# Designing a minibinder against a rhodanese-like protein

The target is a rhodanese-like domain-containing protein from Paracoccaceae, and the sequence used here may be one domain of it.

Target sequence: MRMAHGRRVSALGLAASSVLLATSRLHVQARTIWSAGEAYDALLADRARVIDIRSREDWLETGVGARIWPISMHEDRFLDRVFATKTLTRDRTVGLICATGGRSGSVMPALQRAGCDGYADISEGMLGSRRRTGWLAAGMPVVSLGAAITSLPEELS

The starting design, a helical minibinder of 91 residues: MSEEEEEEEKEGFKLLKIIIKIWLYYLVKQGKISEEEAKKIEENLEKKSTLIEAMEAFVKKYGFDVLFEAVENDPYLQKVYDKILKKHEKN

This is the structural model for those sequences.
Amino acid sequence: MRMAHGRRVSALGLAASSVLLATSRLHVQARTIWSAGEAYDALLADRARVIDIRSREDWLETGVGARIWPISMHEDRFLDRVFATKTLTRDRTVGLICATGGRSGSVMPALQRAGCDGYADISEGMLGSRRRTGWLAAGMPVVSLGAAITSLPEELS
Amino acid sequence: MSEEEEEEEKEGFKLLKIIIKIWLYYLVKQGKISEEEAKKIEENLEKKSTLIEAMEAFVKKYGFDVLFEAVENDPYLQKVYDKILKKHEKN
């Protein structure tokens, strides 16, 4: 099987239009992939909400990031809750975080292609990887699963 | 198949199901399918007896448009996608 990459390319000579479109695309790209620190700064500034999409077992093992809502991709109504999170938060970005960035890195682009704007991928995940520090190693705070569930809005339960 | 490979396959199927549901949401919002049609597809994705057939039908019709980047970048999703595509082509 071969994947066609697209033909994107165009226009490289559209400088004036490209500046406007590239600025828009750069802002979207910069806001759609966040480090753990960027995500935490956005949470503190009330510019974001974040969903931890890992399993309940993972949440119990590591805790959940402070100010992050536990909404598992392995449980029923996951997408209903993801969409409800964006609706509840209106103009804020909804970040997705998983263990190492693989799953959130697949879900977030699918949301973008479907025209669902306002999401970001916290690509480092909770655990990080060889090239990425991750929420835990970066020293971002965590809380127990019980505390995280208590902070989860009723509309998202 | 090893236990690790079996778990990777399960993860790939869960991810594919989520991506399909995201695209169904898009199709309804664009008026390309009805909410009733989307709900029926979602129901078939939740039943073991119809899951693979529903995924094959979706992948055949929309796979290159909606899954292209994800399949390229996620080896678990690639494995599952390849299995569904090969089954459709009659291996």

The site on the target is mostly helical. Phe78, Leu79 and Phe83 form a nonpolar patch beside a stretch from Arg103 to Ala114, which includes Ser106, Val107, Ala110, Leu111 and Arg113. Target loops add Met73, His74, Gly115 and Cys116. The binder lays its first helix across this surface, with further contacts from helices 4 and 5 and the loop between them.

Nothing here has been assayed: all structures and effects on binding are a model's predictions. Each trial makes one edit to the baseline, the best design up to that point.

## Trial 1: L15H

With L15H, in helix 1, predicted affinity falls. The binder's Leu15 rests against the target's Arg103 and Ser106, whereas histidine keeps only Arg103. The binder shifts, its Ile19 leaving target Ala110 and its Trp23 leaving target Arg113. A flat, polar ring probably fits this spot less well than leucine. The edit is dropped.

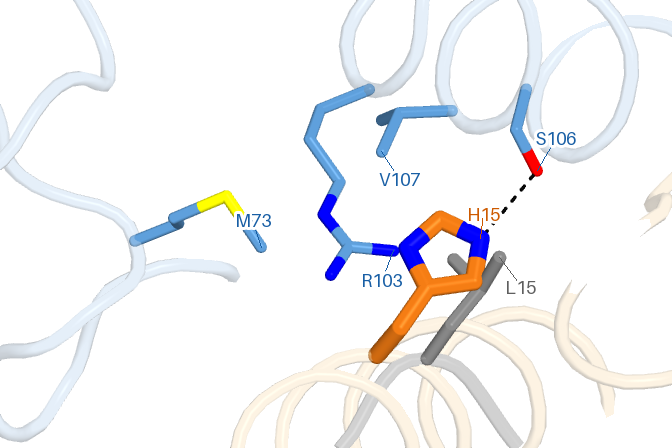
L15H near target Met73, Arg103, Ser106 and Val107, with the old side chain gray, the new one orange and target residues blue. Dashes in these pictures mark polar contacts in a single prediction; the text follows the consensus of the predictions, so the two can differ.

## Trial 2: Y25D

Y25D scores far below the baseline and is discarded. Tyr25, on binder helix 1, covers the target's Phe83 and Cys116. With aspartate there, the model cannot place the binder reliably, so no new contacts can be described. The likely cost is that a short, charged group, which prefers water, replaces a broad ring on a nonpolar surface.

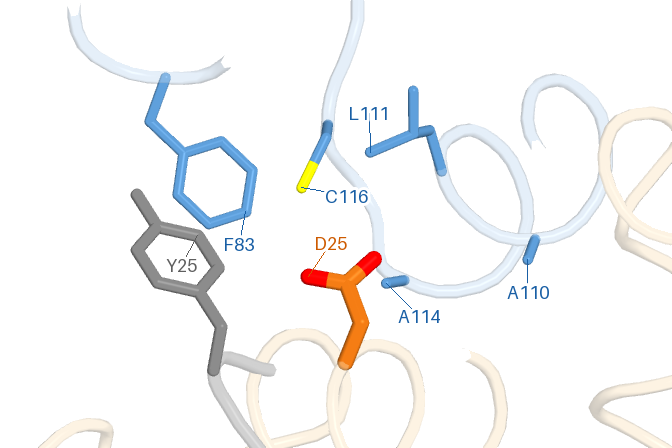
Y25D laid onto the earlier design's pose, with target Phe83, Ala110, Leu111, Ala114 and Cys116.

## Trial 3: I18Y

Predicted affinity falls sharply with I18Y. The binder's Ile18 nestles among the target's Met73, Phe78 and Leu79, and the tyrosine variant yields no dependable arrangement of the two chains. Tyrosine is longer, more rigid and tipped with a hydroxyl, so it may simply not fit the space. Isoleucine stays.

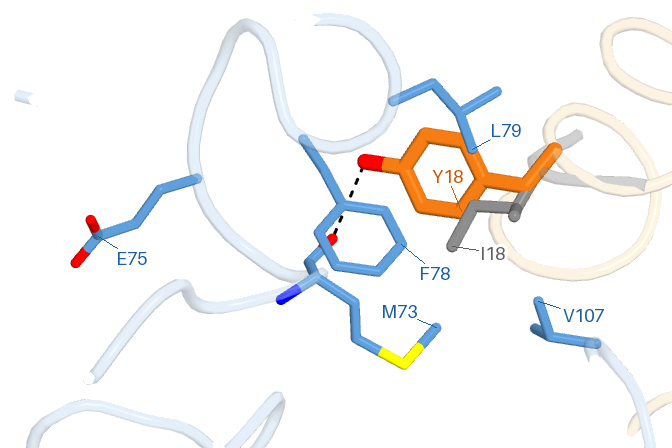
I18Y with target Met73, Glu75, Phe78, Leu79 and Val107.

## Trial 4: D74E

D74E, in the loop after binder helix 4, scores below the baseline. The binder's Asp74 forms a salt bridge with target Arg103 and a hydrogen bond with target Ser106. Glutamate only grazes those residues and the nearby Gly102, and the binder repositions. Since the charge is unchanged, the extra methylene probably carries the carboxylate out of line with its partners. Aspartate is retained.

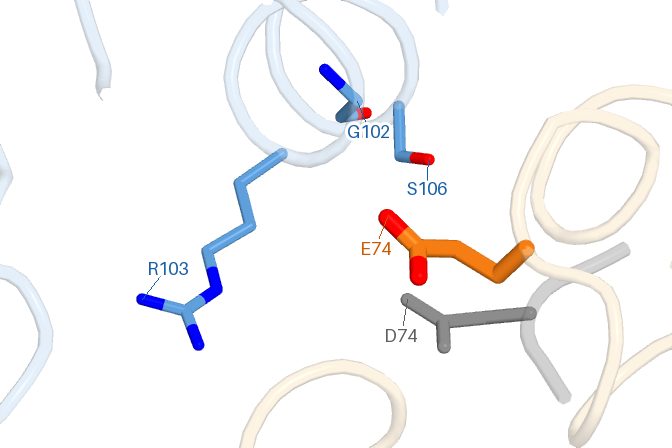
D74E beside target Gly102, Arg103 and Ser106.

## Trial 5: E11H

Predicted affinity falls with E11H. Glu11, early in binder helix 1, makes only glancing contact with the target's His74 and Arg103. Histidine settles against target His74, and the binder moves. Its Glu69 gains a salt bridge to target Arg7 and its Asn73 a backbone hydrogen bond to target Ser106, while its Trp23 loses target Arg113. The gains may not repay the removal of a negative charge near Arg103, and the edit is not kept.

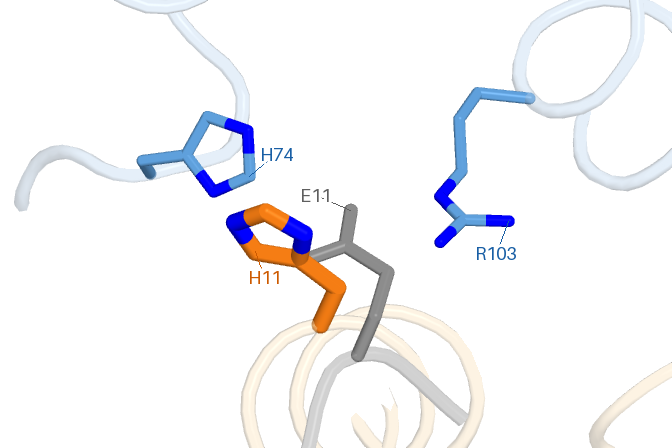
E11H with target His74 and Arg103, the old binder laid onto the new pose.

## Trial 6: E11F

E11F also scores below the baseline. Phenylalanine lies against both His74 and Arg103 of the target, which glutamate only brushes, but the binder is displaced and its Lys14 loses a hydrogen bond to that histidine. Both rings tried here add local contact and do worse, suggesting that this position prefers an acid or has little room for a ring. Glu11 remains.

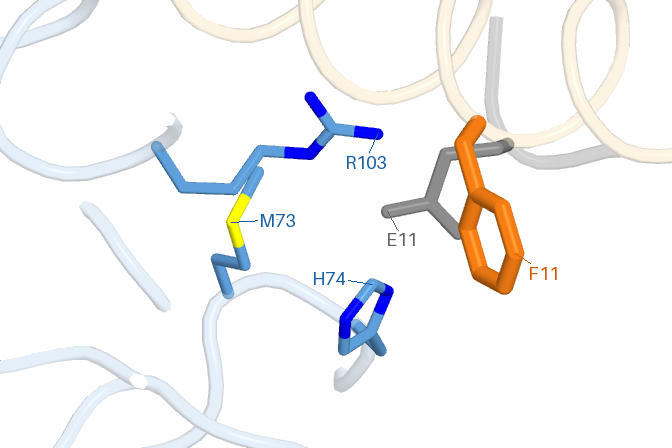
E11F beside target Met73, His74 and Arg103.

## Trial 7: Y26R

With Y26R, predicted affinity rises by a large margin. The binder's Tyr26, late in helix 1, touches target Ala114. Arginine keeps that contact but brings its positive charge near target Arg113, which would ordinarily be unfavorable.

The explanation may lie in how the binder resettles. Its Ile19 now reaches the target's Ser106 and Val107, and its Lys29 forms a hydrogen bond to the backbone of target Ala114. In exchange, binder Trp23 leaves target Arg113, and binder Asp74 loses its hydrogen bond to target Ser106. Replacing a rigid ring with a flexible chain plausibly lets helix 1 seat better, though this trial cannot separate the benefit of adding arginine from that of removing tyrosine. Y26R enters the baseline.

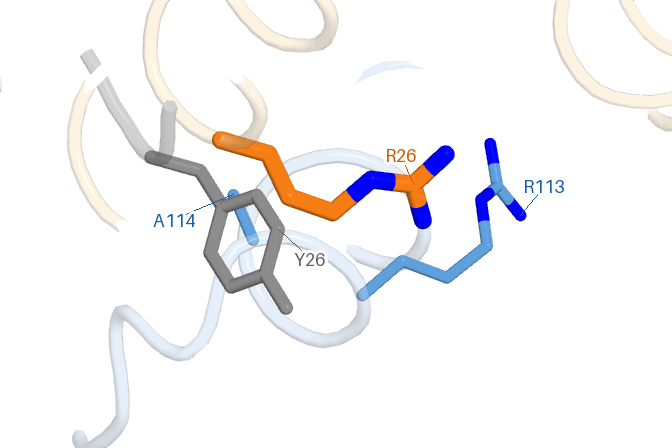
Y26R next to target Arg113 and Ala114.

## Trial 8: I19E

I19E scores far below the new baseline and is rejected. The binder's Ile19 lies in the middle of the contact face, against the target's Ser106, Val107 and Ala110. With glutamate, the predicted placement of the binder becomes uncertain. None of those target residues can offset a negative charge, so the cost of burying a carboxylate is a likely cause.

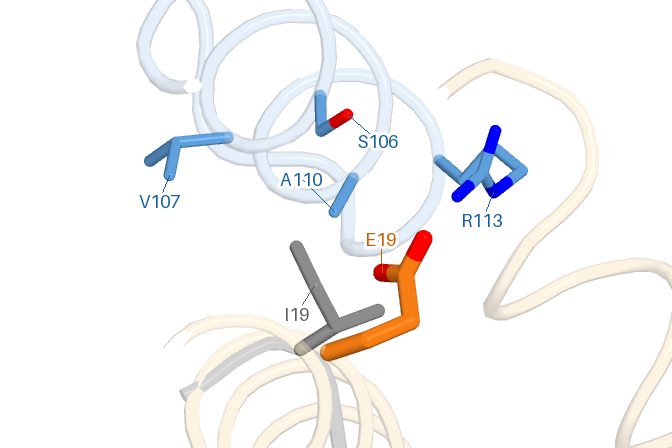
I19E laid onto the earlier design's pose, with target Ser106, Val107, Ala110 and Arg113.

## Trial 9: I18V

Predicted affinity falls with I18V. Valine, one carbon smaller, still touches the target's Phe78 but no longer reaches Met73 or Leu79. As the binder moves, its Ile19 leaves target Ala110, its Lys21 leaves target Leu79, and its Glu72 loses a salt bridge to target Arg113. Together with the tyrosine result, this points to a narrow size preference at position 18. The baseline keeps isoleucine.

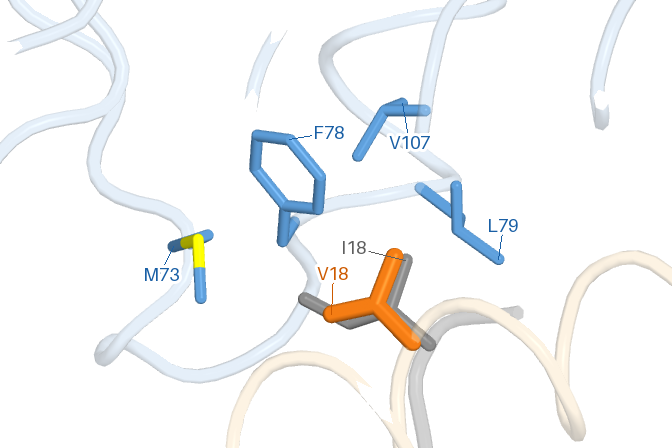
I18V among target Met73, Phe78, Leu79 and Val107.

## Trial 10: K14I

K14I scores above the baseline. In the current pose, the binder's Lys14 leans on the target's Met73 and His74, and isoleucine touches the same residues without moving the binder appreciably. Binder Leu15 gains contact with target Met73, while binder Ile19 and Lys21 lose target Val107 and Leu79, respectively. A compact nonpolar side chain probably covers the methionine at less cost than a long, charged one. K14I is carried forward alongside Y26R.

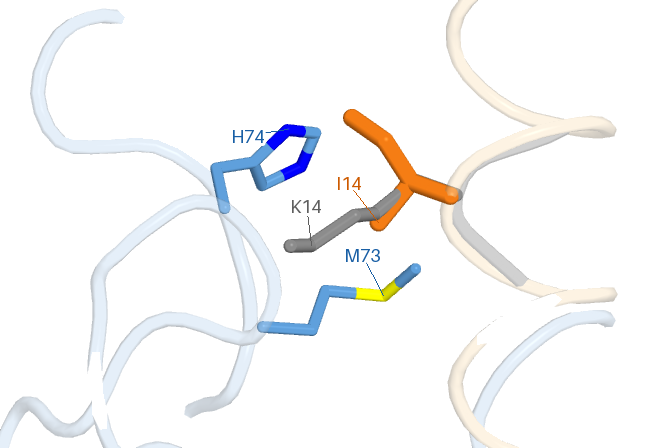
K14I against target Met73 and His74.

## Trial 11: K32L

With K32L, predicted affinity falls. Position 32 lies in the binder loop after helix 1, and neither lysine nor leucine makes lasting contact with the target. Even so, the binder shifts and its Glu69 loses a salt bridge to target Arg113. The contacts do not explain how the effect travels that far. Lysine stays.

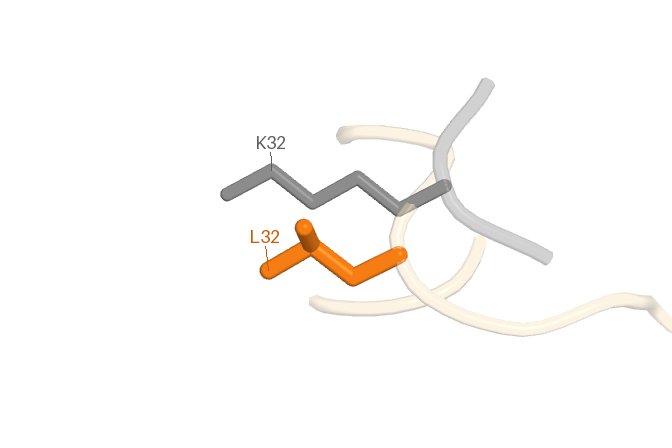
K32L, with the old binder laid onto the new pose and no target residue close enough to draw.

## Trial 12: V59A

V59A scores level with the baseline and is not adopted. Neither side chain at this position in binder helix 3 engages the target. Elsewhere, binder Asn73 gains contact with target Pro109 and a hydrogen bond to target Arg113. Binder Glu69 loses both its packing and its salt bridge with that arginine, and binder Ile19 leaves target Ala110. These changes may roughly cancel.

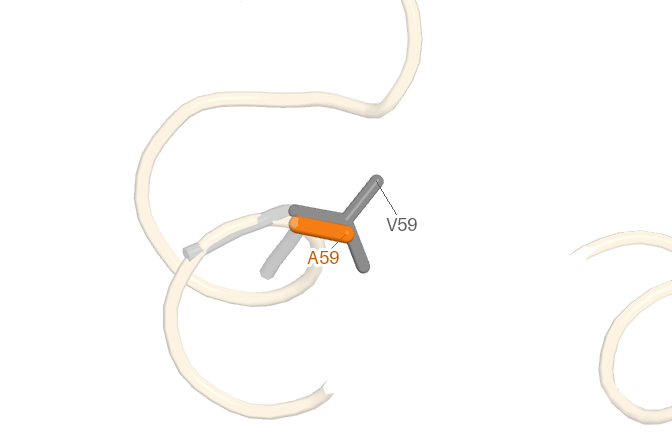
V59A, with no target residue close enough to draw.

## Trial 13: I22L

Predicted affinity is essentially unchanged by I22L. The binder's Ile22 meets the target's Leu79, Ala110 and Leu111, and leucine extends that reach to Phe83 and Ala114. Binder Lys21 regains target Leu79, Asn73 touches target Arg113, and Asp74 recovers its hydrogen bond to target Ser106. However, binder Leu15, Ile19 and Tyr25 lose target Arg103, Ala110 and Phe83, respectively. Leucine seems to redistribute the packing without improving it, and the baseline keeps Ile22.

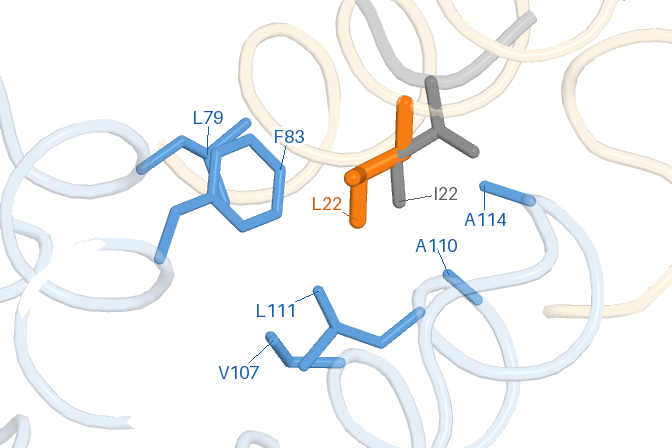
I22L with target Leu79, Phe83, Val107, Ala110, Leu111 and Ala114, the old binder laid onto the new pose.

## Trial 14: N73F

N73F scores about the same as the baseline. The binder's loop residue Asn73 touches target Ser106 and shares a backbone hydrogen bond with it. Phenylalanine preserves both interactions and adds target Pro109, while binder Arg26 comes against target Arg113. A bond that relies on the backbone can survive a change of side chain, which may explain the tolerance. The added contact brings no clear predicted gain, so asparagine remains.

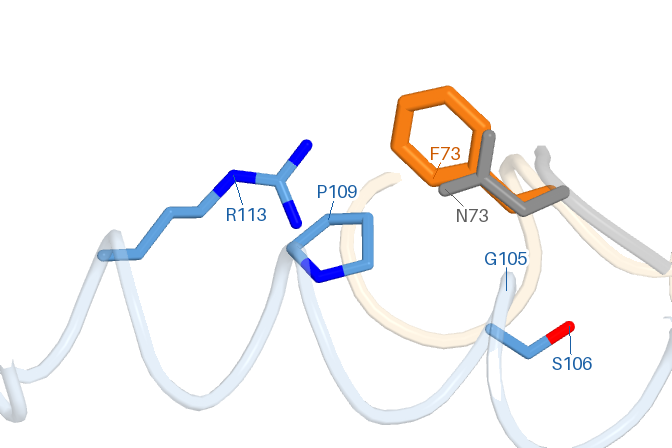
N73F near target Gly105, Ser106, Pro109 and Arg113.

## Trial 15: E8Q

E8Q leaves predicted affinity about where it was. Glu8, near the start of binder helix 1, only skims target Arg103, and neutral glutamine makes no persistent contact. This charge appears too peripheral to matter much. The baseline is unchanged.

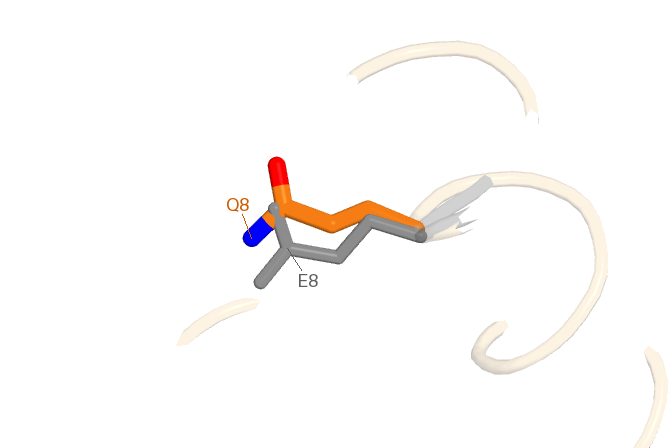
E8Q, with no target residue near enough to be shown.

## Trial 16: L15I

Predicted affinity falls with L15I. Isoleucine touches the same target residues as leucine, Met73, Arg103 and Ser106, yet the binder sits differently. Its Asp74 regains the hydrogen bond to target Ser106, but its Ile18, Ile19 and Glu69 lose packing against target Leu79, Ala110 and Arg113, respectively. As with histidine, the losses spread to other positions, suggesting that leucine's particular shape helps seat the helix. Leu15 is retained.

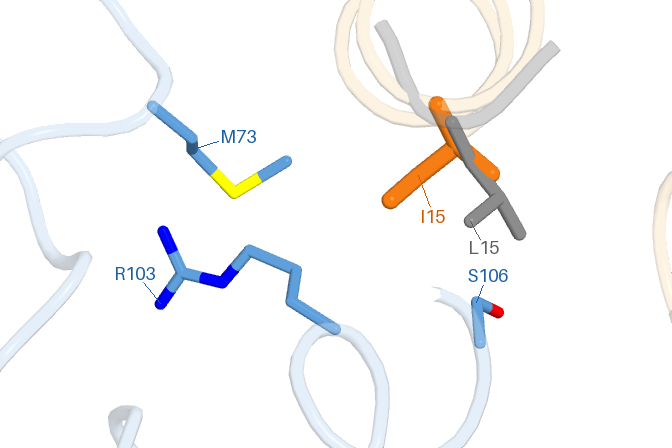
L15I with target Met73, Arg103 and Ser106, the old binder laid onto the new pose.

## Trial 17: F68K

F68K scores on a par with the baseline and is left out. Neither residue at this position in binder helix 4 holds a contact with the target. Binder Ile19 loses the target's Ser106 and Ala110, and binder Glu72 loses its salt bridge to target Arg113. The contacts do not explain why these losses cost so little.

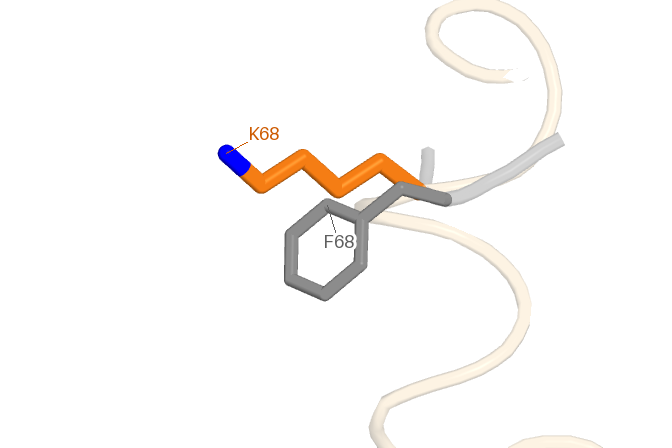
F68K, with no target residue within drawing range.

## The final design

The best design overall carries Y26R and K14I. It scores far above the starting design, and its interface is predicted with confidence.

Final sequence: MSEEEEEEEKEGFILLKIIIKIWLYRLVKQGKISEEEAKKIEENLEKKSTLIEAMEAFVKKYGFDVLFEAVENDPYLQKVYDKILKKHEKN

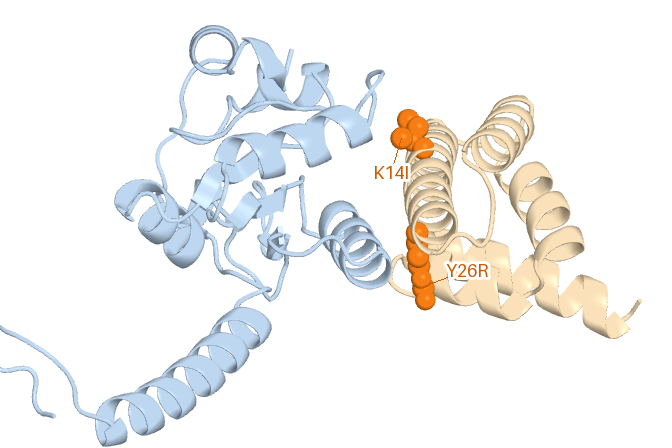
The whole final complex, with the target pale blue, the binder pale orange and the side chains that differ from the start as orange spheres.

## What this target wants from a binder

The predictions favor a helix with a closely fitted nonpolar face. Binder Ile14 and Leu15 cover target Met73, Ile18 sits among target Met73, Phe78 and Leu79, and Ile19 meets target Ser106 and Ala110. Further along, binder position 22 accepts isoleucine or leucine against target Leu79, Ala110 and Leu111, and Tyr25 covers target Phe83 and Cys116. At the helix's far end, arginine is favored over tyrosine at position 26, with binder Lys29 bonding to the backbone of target Ala114.

Around that face, the favored design sets acids against the target's arginines. In the final model, binder Glu11 and Asp74 pair with target Arg103, and Glu11 also forms a hydrogen bond to target His74. Binder Glu69 and Glu72 pair with target Arg113, although those positions were never edited.

The predictions argue most strongly against acids at binder positions 19 and 25 and tyrosine at 18. They also disfavor valine at 18, histidine or isoleucine at 15, rings at 11, the longer acid at 74 and leucine at 32. The edits tried at 8, 59, 68 and 73 make little difference. Extra contact at an edited residue does not by itself raise predicted affinity, so judge each edit by how the whole binder sits afterward.